Designing a nanobody against ribosomal protein bS6

The target is small ribosomal subunit protein bS6: MPLYEHVMIARQDLSNTQAEGLIEHFGAVLSDNGGSLVDHEYWGVKTMAYKINKNRKGHYAFLRTDAPASAVQEMERLMRLHDDVMRVLTIKVDEHAEGPSVQMQKRDERDSRRERR

The starting nanobody, numbered sequentially rather than by an antibody scheme: EVQLQESGGGLVQAGGSLRLSCAASGRTNYIFNMGWFRQAPGKEREFVAEIYVQDGTTYYADSVKGRFTISRDNAKNTVYLQMNSLKPEDTAVYYCAAIIIPHLQYDYWGQGTQVTVSS

Folding the sequences together gives this model.
Amino acid sequence: MPLYEHVMIARQDLSNTQAEGLIEHFGAVLSDNGGSLVDHEYWGVKTMAYKINKNRKGHYAFLRTDAPASAVQEMERLMRLHDDVMRVLTIKVDEHAEGPSVQMQKRDERDSRRERR
Amino acid sequence: EVQLQESGGGLVQAGGSLRLSCAASGRTNYIFNMGWFRQAPGKEREFVAEIYVQDGTTYYADSVKGRFTISRDNAKNTVYLQMNSLKPEDTAVYYCAAIIIPHLQYDYWGQGTQVTVSS
């Protein structure tokens, strides 16, 4: 089946638990429509550096999926209708990289180095 | 990895128009956003415009709204900045920039193209 990667941005005033619950919710939507959430990462609350007039923040989630296009389309449709989801972005990819994304690797490398002293 | 190349800069009289182009190459199917930034001498780089490549949603700095238009040719991985009603304060080096998944910030930049608006 086709492979996709997604970024979901949820409104800032959610708790971390509520934001992570959105990932589980939309993973279930994907599974109910014949797809599979292969992997996901919660990146936390982030500030968008390119916003000029105010610091916009949101809960960022990264999803790696293996699903038919119809399942992805339904998940995206429901994400765009959801009151807590501000932005959803999808790309079709040739492969998923194994292991944590750069967003998670940089944090892990820094924490390891700091713990060493 | 994504490479960006701007073109179309030059000298133009106030009130004139200019169209910048930015061609993307490399892992272009991972591009999430493309945008234009500018930097005048002695000033900080500032946001001009951006486009969400999946659905074409655009955002503009207040200083350029109504005068500049960002657009994208999906087939060619090229974004454009149409600049109309140019003013001397639009004089700057214009940079094309891109966000790719999973980086989620403008980490990829062109070398810049000079736009000079004479009075």

All structures and binding effects described here are computed estimates that experiments would have to confirm.

The first trial changed binder Tyr52 to Trp in CDR2, and His103 to Arg and Leu104 to Met in CDR3. Predicted binding was essentially unchanged. Trp52 lay against target Arg87, as the tyrosine had. Arg103 kept a backbone hydrogen bond to target Gln103 but lost the histidine's contact with target Val102. Met104 stayed on target Trp43 and exchanged Tyr60 for Val7. The starting design remained the current lead.

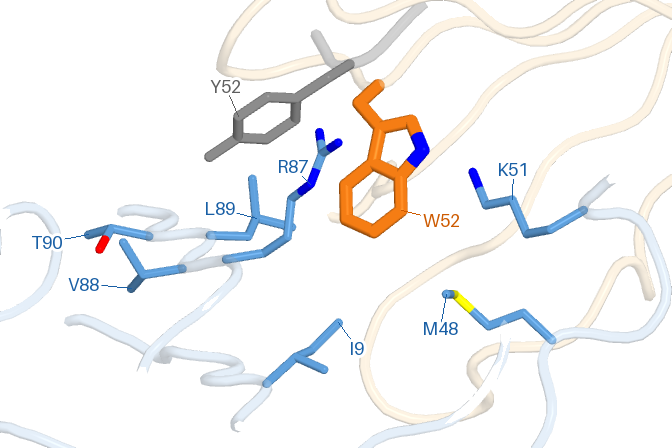
Tyr52 to Trp near target Arg87, Val88 and Leu89, with the old side chain gray, the new one orange and target residues blue, as in all close-ups. Dashes in these pictures mark polar contacts in a single prediction; the text counts only contacts that most of the models share.

The second trial combined Phe32 to Val in CDR1 with Leu104 to Met and Gln105 to Asp in CDR3. Predicted binding was much stronger. The smaller Val32 preserved the hydrophobic contact with target Leu89, and the flexible Met104 again reached target Val7 and Trp43. Asp105 grazed target Ala49, whereas the glutamine had made no lasting contact. Because Met104 had also appeared in the neutral first trial, the other substitutions or the combination probably mattered. All three were carried into the new lead.

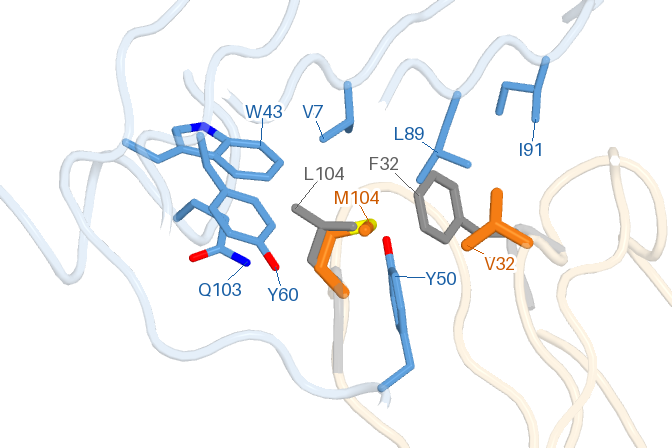
Leu104 to Met and Phe32 to Val, with target Val7, Trp43, Tyr60 and Leu89.

Next, Tyr52 to Met and Gln54 to Ala in CDR2 were tried with Ile101 to Val in CDR3. This design ranked far lower, and the nanobody sat differently on the target. Residue 52 left target Tyr50 and Arg87 for Arg80. Ala54 could not make the glutamine's hydrogen bond to the backbone of target Thr90. Ile101 had nestled against target Val7, Phe62 and Ile91, but the shorter valine only brushed Ile91. Losing polar and hydrophobic anchors together may have dislodged the binder, and the substitutions were discarded.

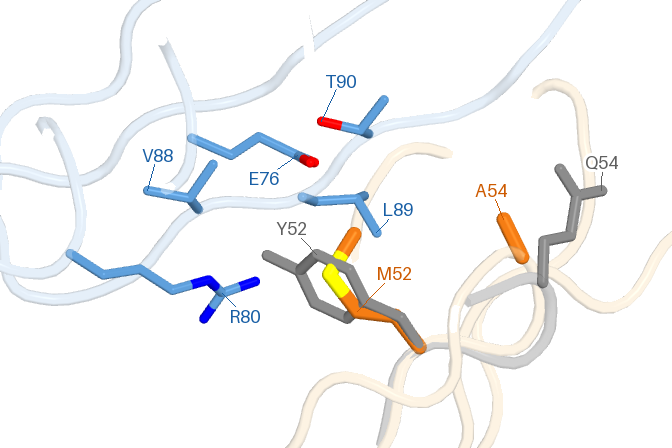
Tyr52 to Met and Gln54 to Ala near target Arg80, Leu89 and Thr90, with the old binder laid onto the new pose.

The fourth trial made three substitutions in CDR2: Glu50 to Pro, Tyr52 to Trp and Thr57 to Asp. The result was a predicted gain. Pro50 rested against target Tyr50, as the glutamate had, but without a charge beside the ring. Trp52 retained the contacts with target Tyr50 and Arg87, added a hydrogen bond to Tyr50 and extended to Leu89. Where Thr57 had been unengaged, Asp57 formed a salt bridge with target Arg87. Binder Asp105 also gained a hydrogen bond to target Gln103. The trial could not apportion the credit, and the whole set entered the current lead.

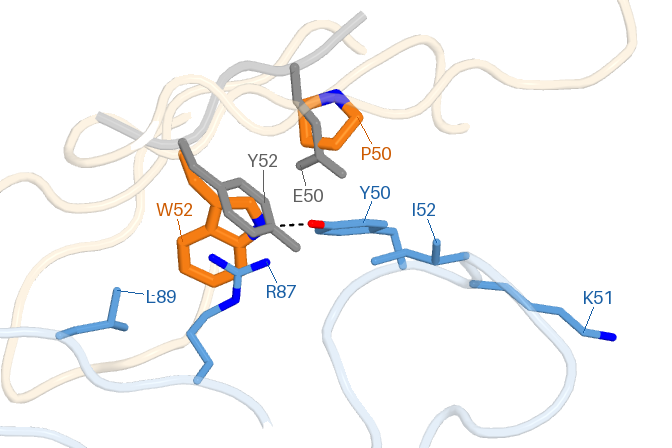
Tyr52 to Trp and Glu50 to Pro, with target Tyr50, Arg87 and Leu89.

Returning Pro50 to Glu, along with Pro102 to Asp and Met104 to Ile in CDR3, was predicted to impair binding. Glu50 still met target Tyr50, while Asp102 kept target Trp43 and Phe62 but lost Ser101. In the lead, Met104 spanned target Val7, Trp43, Tyr60 and Leu89. The branched isoleucine gave up Val7 and Leu89 for the more polar Lys46 and Gln103, plausibly a poorer match for a hydrocarbon side chain. Hydrogen bonds from binder His103 and Asp105 to target Gln103 also disappeared. The lead was retained.

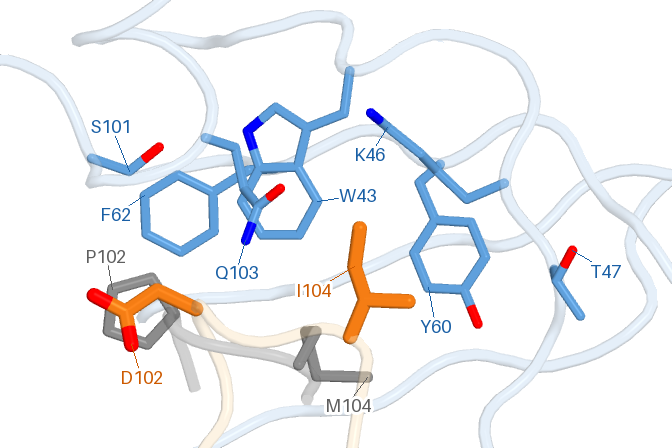
Met104 to Ile and Pro102 to Asp, with target Trp43, Lys46, Tyr60, Phe62 and Gln103.

The sixth trial joined Asp55 to Glu in CDR2 with Pro102 to Val and Tyr106 to Trp in CDR3. A large predicted loss followed. The longer Glu55 paired with target Arg80 instead of Arg87, suggesting that the reach of an acid matters here as well as its charge. Val102 made a backbone hydrogen bond to target Gln103 but lost the proline's contacts with Trp43, Phe62 and Ser101. Trp106 only skimmed target Ala49, which the tyrosine had lain against, and Tyr50. Any of these could have contributed, and none was kept.

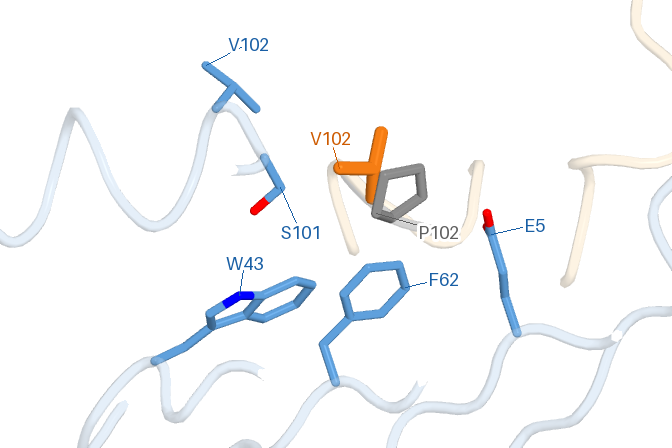
Pro102 to Val, with target Glu5, Trp43, Phe62 and Ser101.

When Val32 to Arg accompanied Pro50 to Glu and Pro102 to Asp, the design ranked lower than the current lead. Arg32 reached target Val7 as well as Leu89, but brought a positive charge to a hydrophobic surface. Glu50 had only a glancing contact with target Ala49 and Tyr50, and Asp102 lost target Trp43. Binder Tyr30 and Ile101 also parted from target Ile91 and Phe62, respectively. The lead did not change.

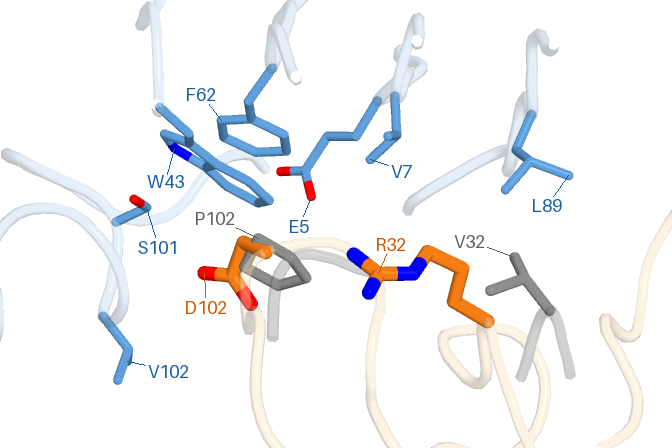
Pro102 to Asp and Val32 to Arg, with target Glu5, Val7, Phe62 and Leu89.

The eighth trial tested Pro102 to Asp alone. It was predicted to be harmless, though it offered no advantage and was not adopted. The aspartate kept target Phe62, lost Trp43 and Ser101, and came close to the like charge of target Glu5, a tolerance the contacts do not readily explain. This made the accompanying substitutions the likelier causes of the losses in the fifth and seventh trials, which both included Pro50 to Glu.

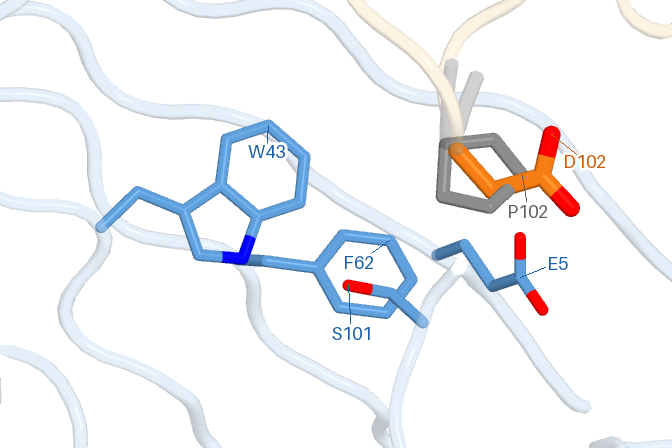
Pro102 to Asp, with target Glu5, Trp43, Phe62 and Ser101.

Changing Tyr30 to Met in CDR1 left predicted binding about the same. The tyrosine had covered target Ile91 and Val93, whereas the methionine touched only Ile91. An aromatic ring therefore seemed dispensable on this hydrophobic stretch of strand, but the lead kept Tyr30.

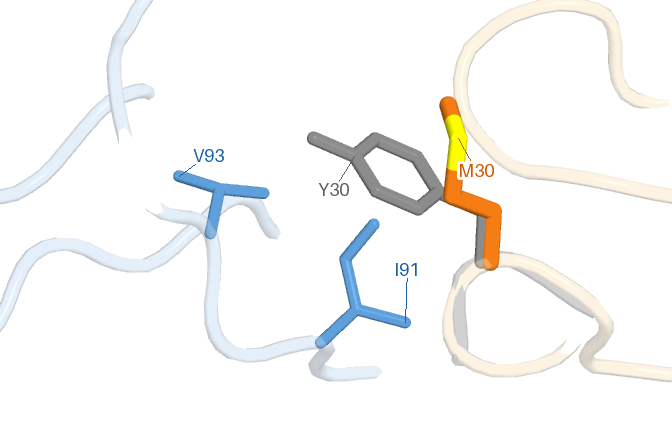
Tyr30 to Met, with target Ile91 and Val93.

The tenth trial brought together Val32 to Trp, Tyr59 to Trp in CDR2, and Met104 to Gly. Predicted binding was far weaker. Lacking a side chain, Gly104 vacated the methionine's hydrophobic site and made only faint contact with target Trp43, Lys46 and Gln103. The bulky Trp32 spread from target Leu89 onto Val7 and Tyr60, apparently without compensating. Trp59 held target Ile52 but lost Tyr50, and the hydrogen bond from binder Gln54 to target Thr90 was broken. All three were dropped.

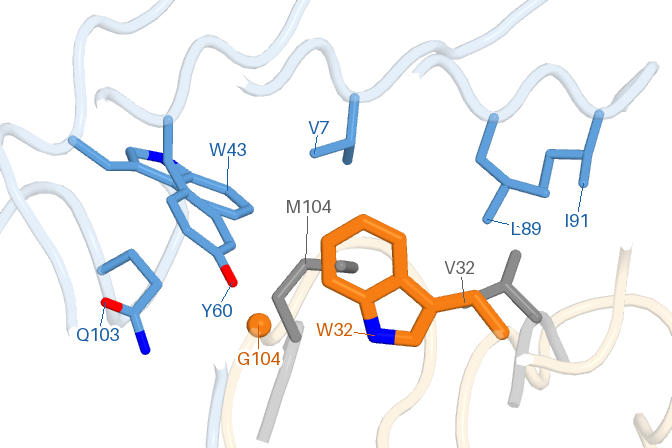
Met104 to Gly and Val32 to Trp, with target Val7, Trp43, Tyr60 and Leu89.

Val32 to Met, Met104 to Ile and Tyr106 to Thr were together predicted to be harmful, and the binder moved somewhat on the target. Met32 maintained the contact with target Leu89, but the small Thr106 no longer reached target Ala49. As in the fifth trial, Ile104 traded target Val7 and Leu89 for Lys46 and Gln103. The repetition suggested that the unbranched methionine suits this site better, although isoleucine was never tested alone. The current lead stood.

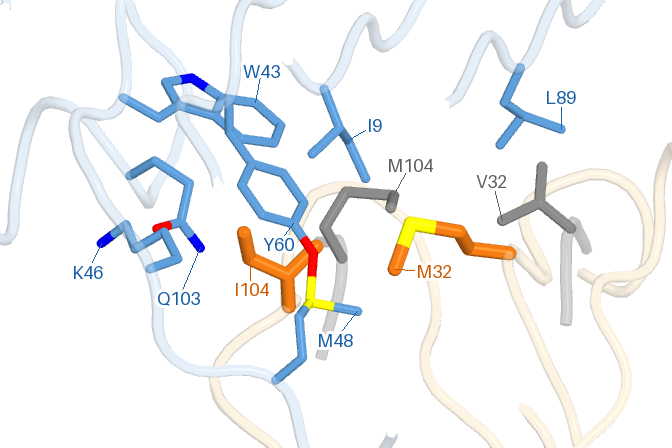
Met104 to Ile and Val32 to Met, with target Trp43, Lys46, Tyr60 and Leu89.

The twelfth trial made the single substitution His103 to Arg. It was predicted to improve binding and gave a new lead. The contacts do not account for the gain: the backbone hydrogen bond to target Gln103 persisted, the contact with target Val102 vanished, and binder Pro102 drew away from target Trp43 and Ser101. The same arginine had been part of the neutral first trial, so its benefit may depend on the surrounding sequence.

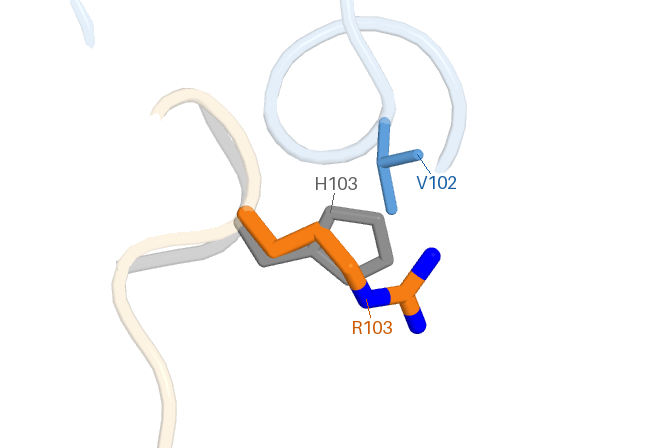
His103 to Arg, with target Val102.

Tyr30 to Leu, Pro102 to Gln and Tyr106 to Gln came next, and the combination ranked lower. Leu30 made only light contact with target Ile91 and Val93, and Gln106 replaced the tyrosine's firmer hold on target Ala49 with a slight touch there and on Tyr50. Gln102 kept target Phe62 and added a hydrogen bond to Glu5. That bond may have been too little to offset the looser packing at the other sites, and the lead was unchanged.

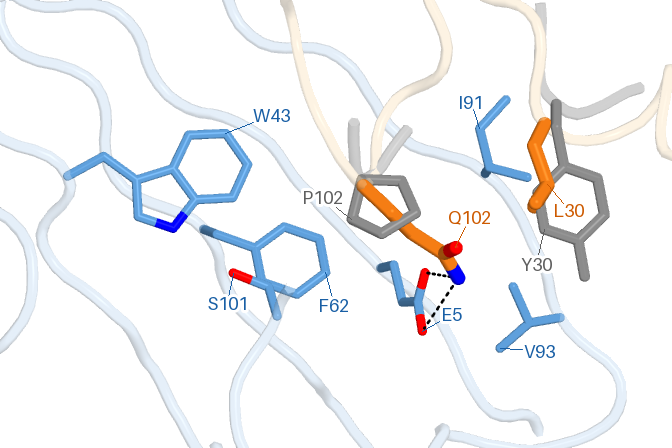
Pro102 to Gln and Tyr30 to Leu, with target Glu5, Phe62, Ile91 and Val93.

On its own, Val32 to Gly caused a large predicted loss and was rejected. Glycine scarcely reached target Leu89, and binder Ile101 lost its contact with target Val7. The valine thus appeared both to cover Leu89 and to help position CDR3. Glycine may also have made CDR1 more flexible.

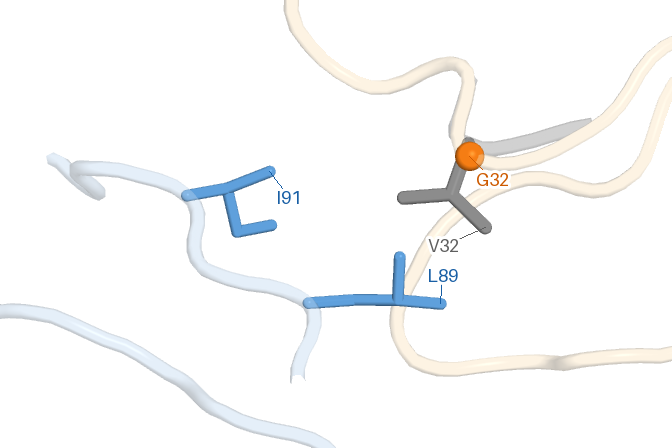
Val32 to Gly, with target Leu89 and Ile91.

The fifteenth trial changed Tyr59 to Glu, and the design ranked about level with the current lead. The tyrosine had leaned on target Tyr50, while the glutamate merely grazed Tyr50 and Ile52. This aromatic contact seemed to contribute little, although binder Pro102 regained target Trp43 and may have masked a cost. Tyr59 stayed.

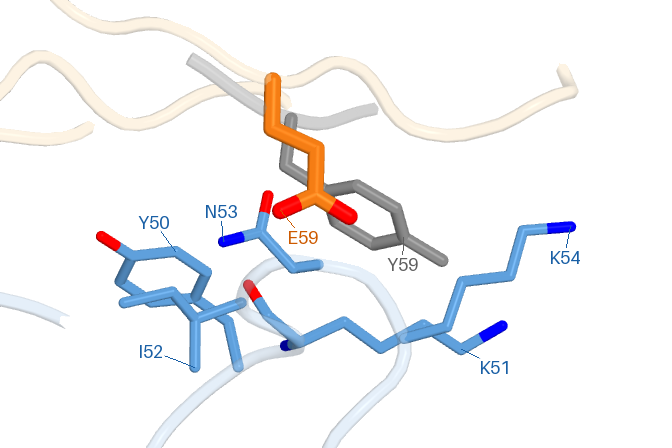
Tyr59 to Glu, with target Tyr50, Lys51 and Ile52.

Replacing Arg103 with Phe made predicted binding weaker, so arginine was kept. Phenylalanine preserved the backbone hydrogen bond to target Gln103 and restored contact with target Val102, but binder Asp105 lost its hydrogen bond to target Gln103. Both histidine and phenylalanine touched Val102 and ranked below arginine, which suggested that covering this valine was not what the position needed.

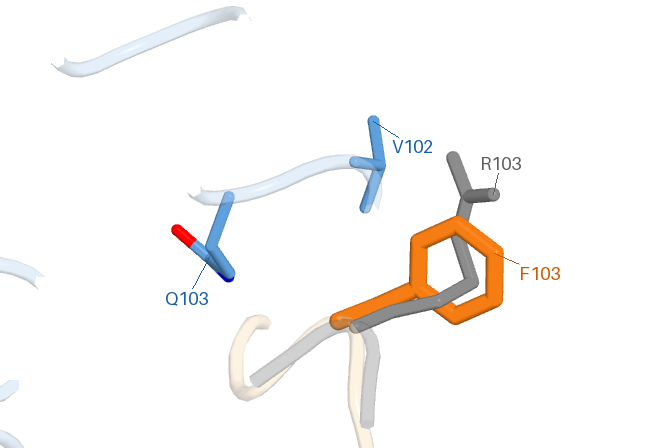
Arg103 to Phe, with target Val102 and Gln103.

The best design overall came from the twelfth trial. It carried Phe32 to Val, Glu50 to Pro, Tyr52 to Trp, Thr57 to Asp, His103 to Arg, Leu104 to Met and Gln105 to Asp. It ranked far higher than the starting nanobody, and its interface was predicted with confidence.

Its sequence was: EVQLQESGGGLVQAGGSLRLSCAASGRTNYIVNMGWFRQAPGKEREFVAPIWVQDGDTYYADSVKGRFTISRDNAKNTVYLQMNSLKPEDTAVYYCAAIIIPRMDYDYWGQGTQVTVSS

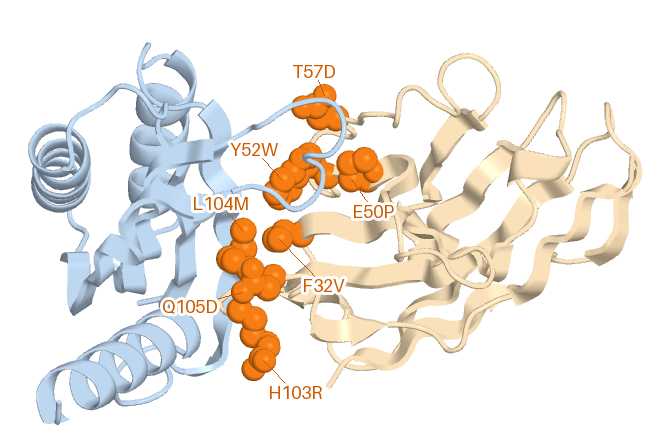
The whole final complex, with the target pale blue, the binder pale orange and side chains that differ from the start as orange spheres.

The predictions favor a binder that covers the hydrophobic strand surface formed by target Val7, Trp43, Phe62, Leu89 and Ile91, using a compact valine at binder position 32, isoleucine at 101 and a long, flexible methionine at 104. In CDR2 they favor Pro50 and Trp52 against target Tyr50, the short acids Asp55 and Asp57 paired with target Arg87, and Gln54 bonded to the backbone of target Thr90. In CDR3 they favor Arg103 and Asp105 beside target Gln103, with Tyr106 on target Ala49. Most of these preferences were inferred from grouped substitutions, and only Val32 and Arg103 were supported by single ones.

Binder positions 30, 59 and 102 appeared more forgiving, accepting methionine, glutamate and aspartate, respectively. The clearest substitutions to avoid are glycine at 32 and phenylalanine at 103. With less certainty, the predictions also disfavor shrinking binder residues 54, 101 or 104, placing isoleucine at 104, lengthening the acid at 55 and restoring glutamate at 50.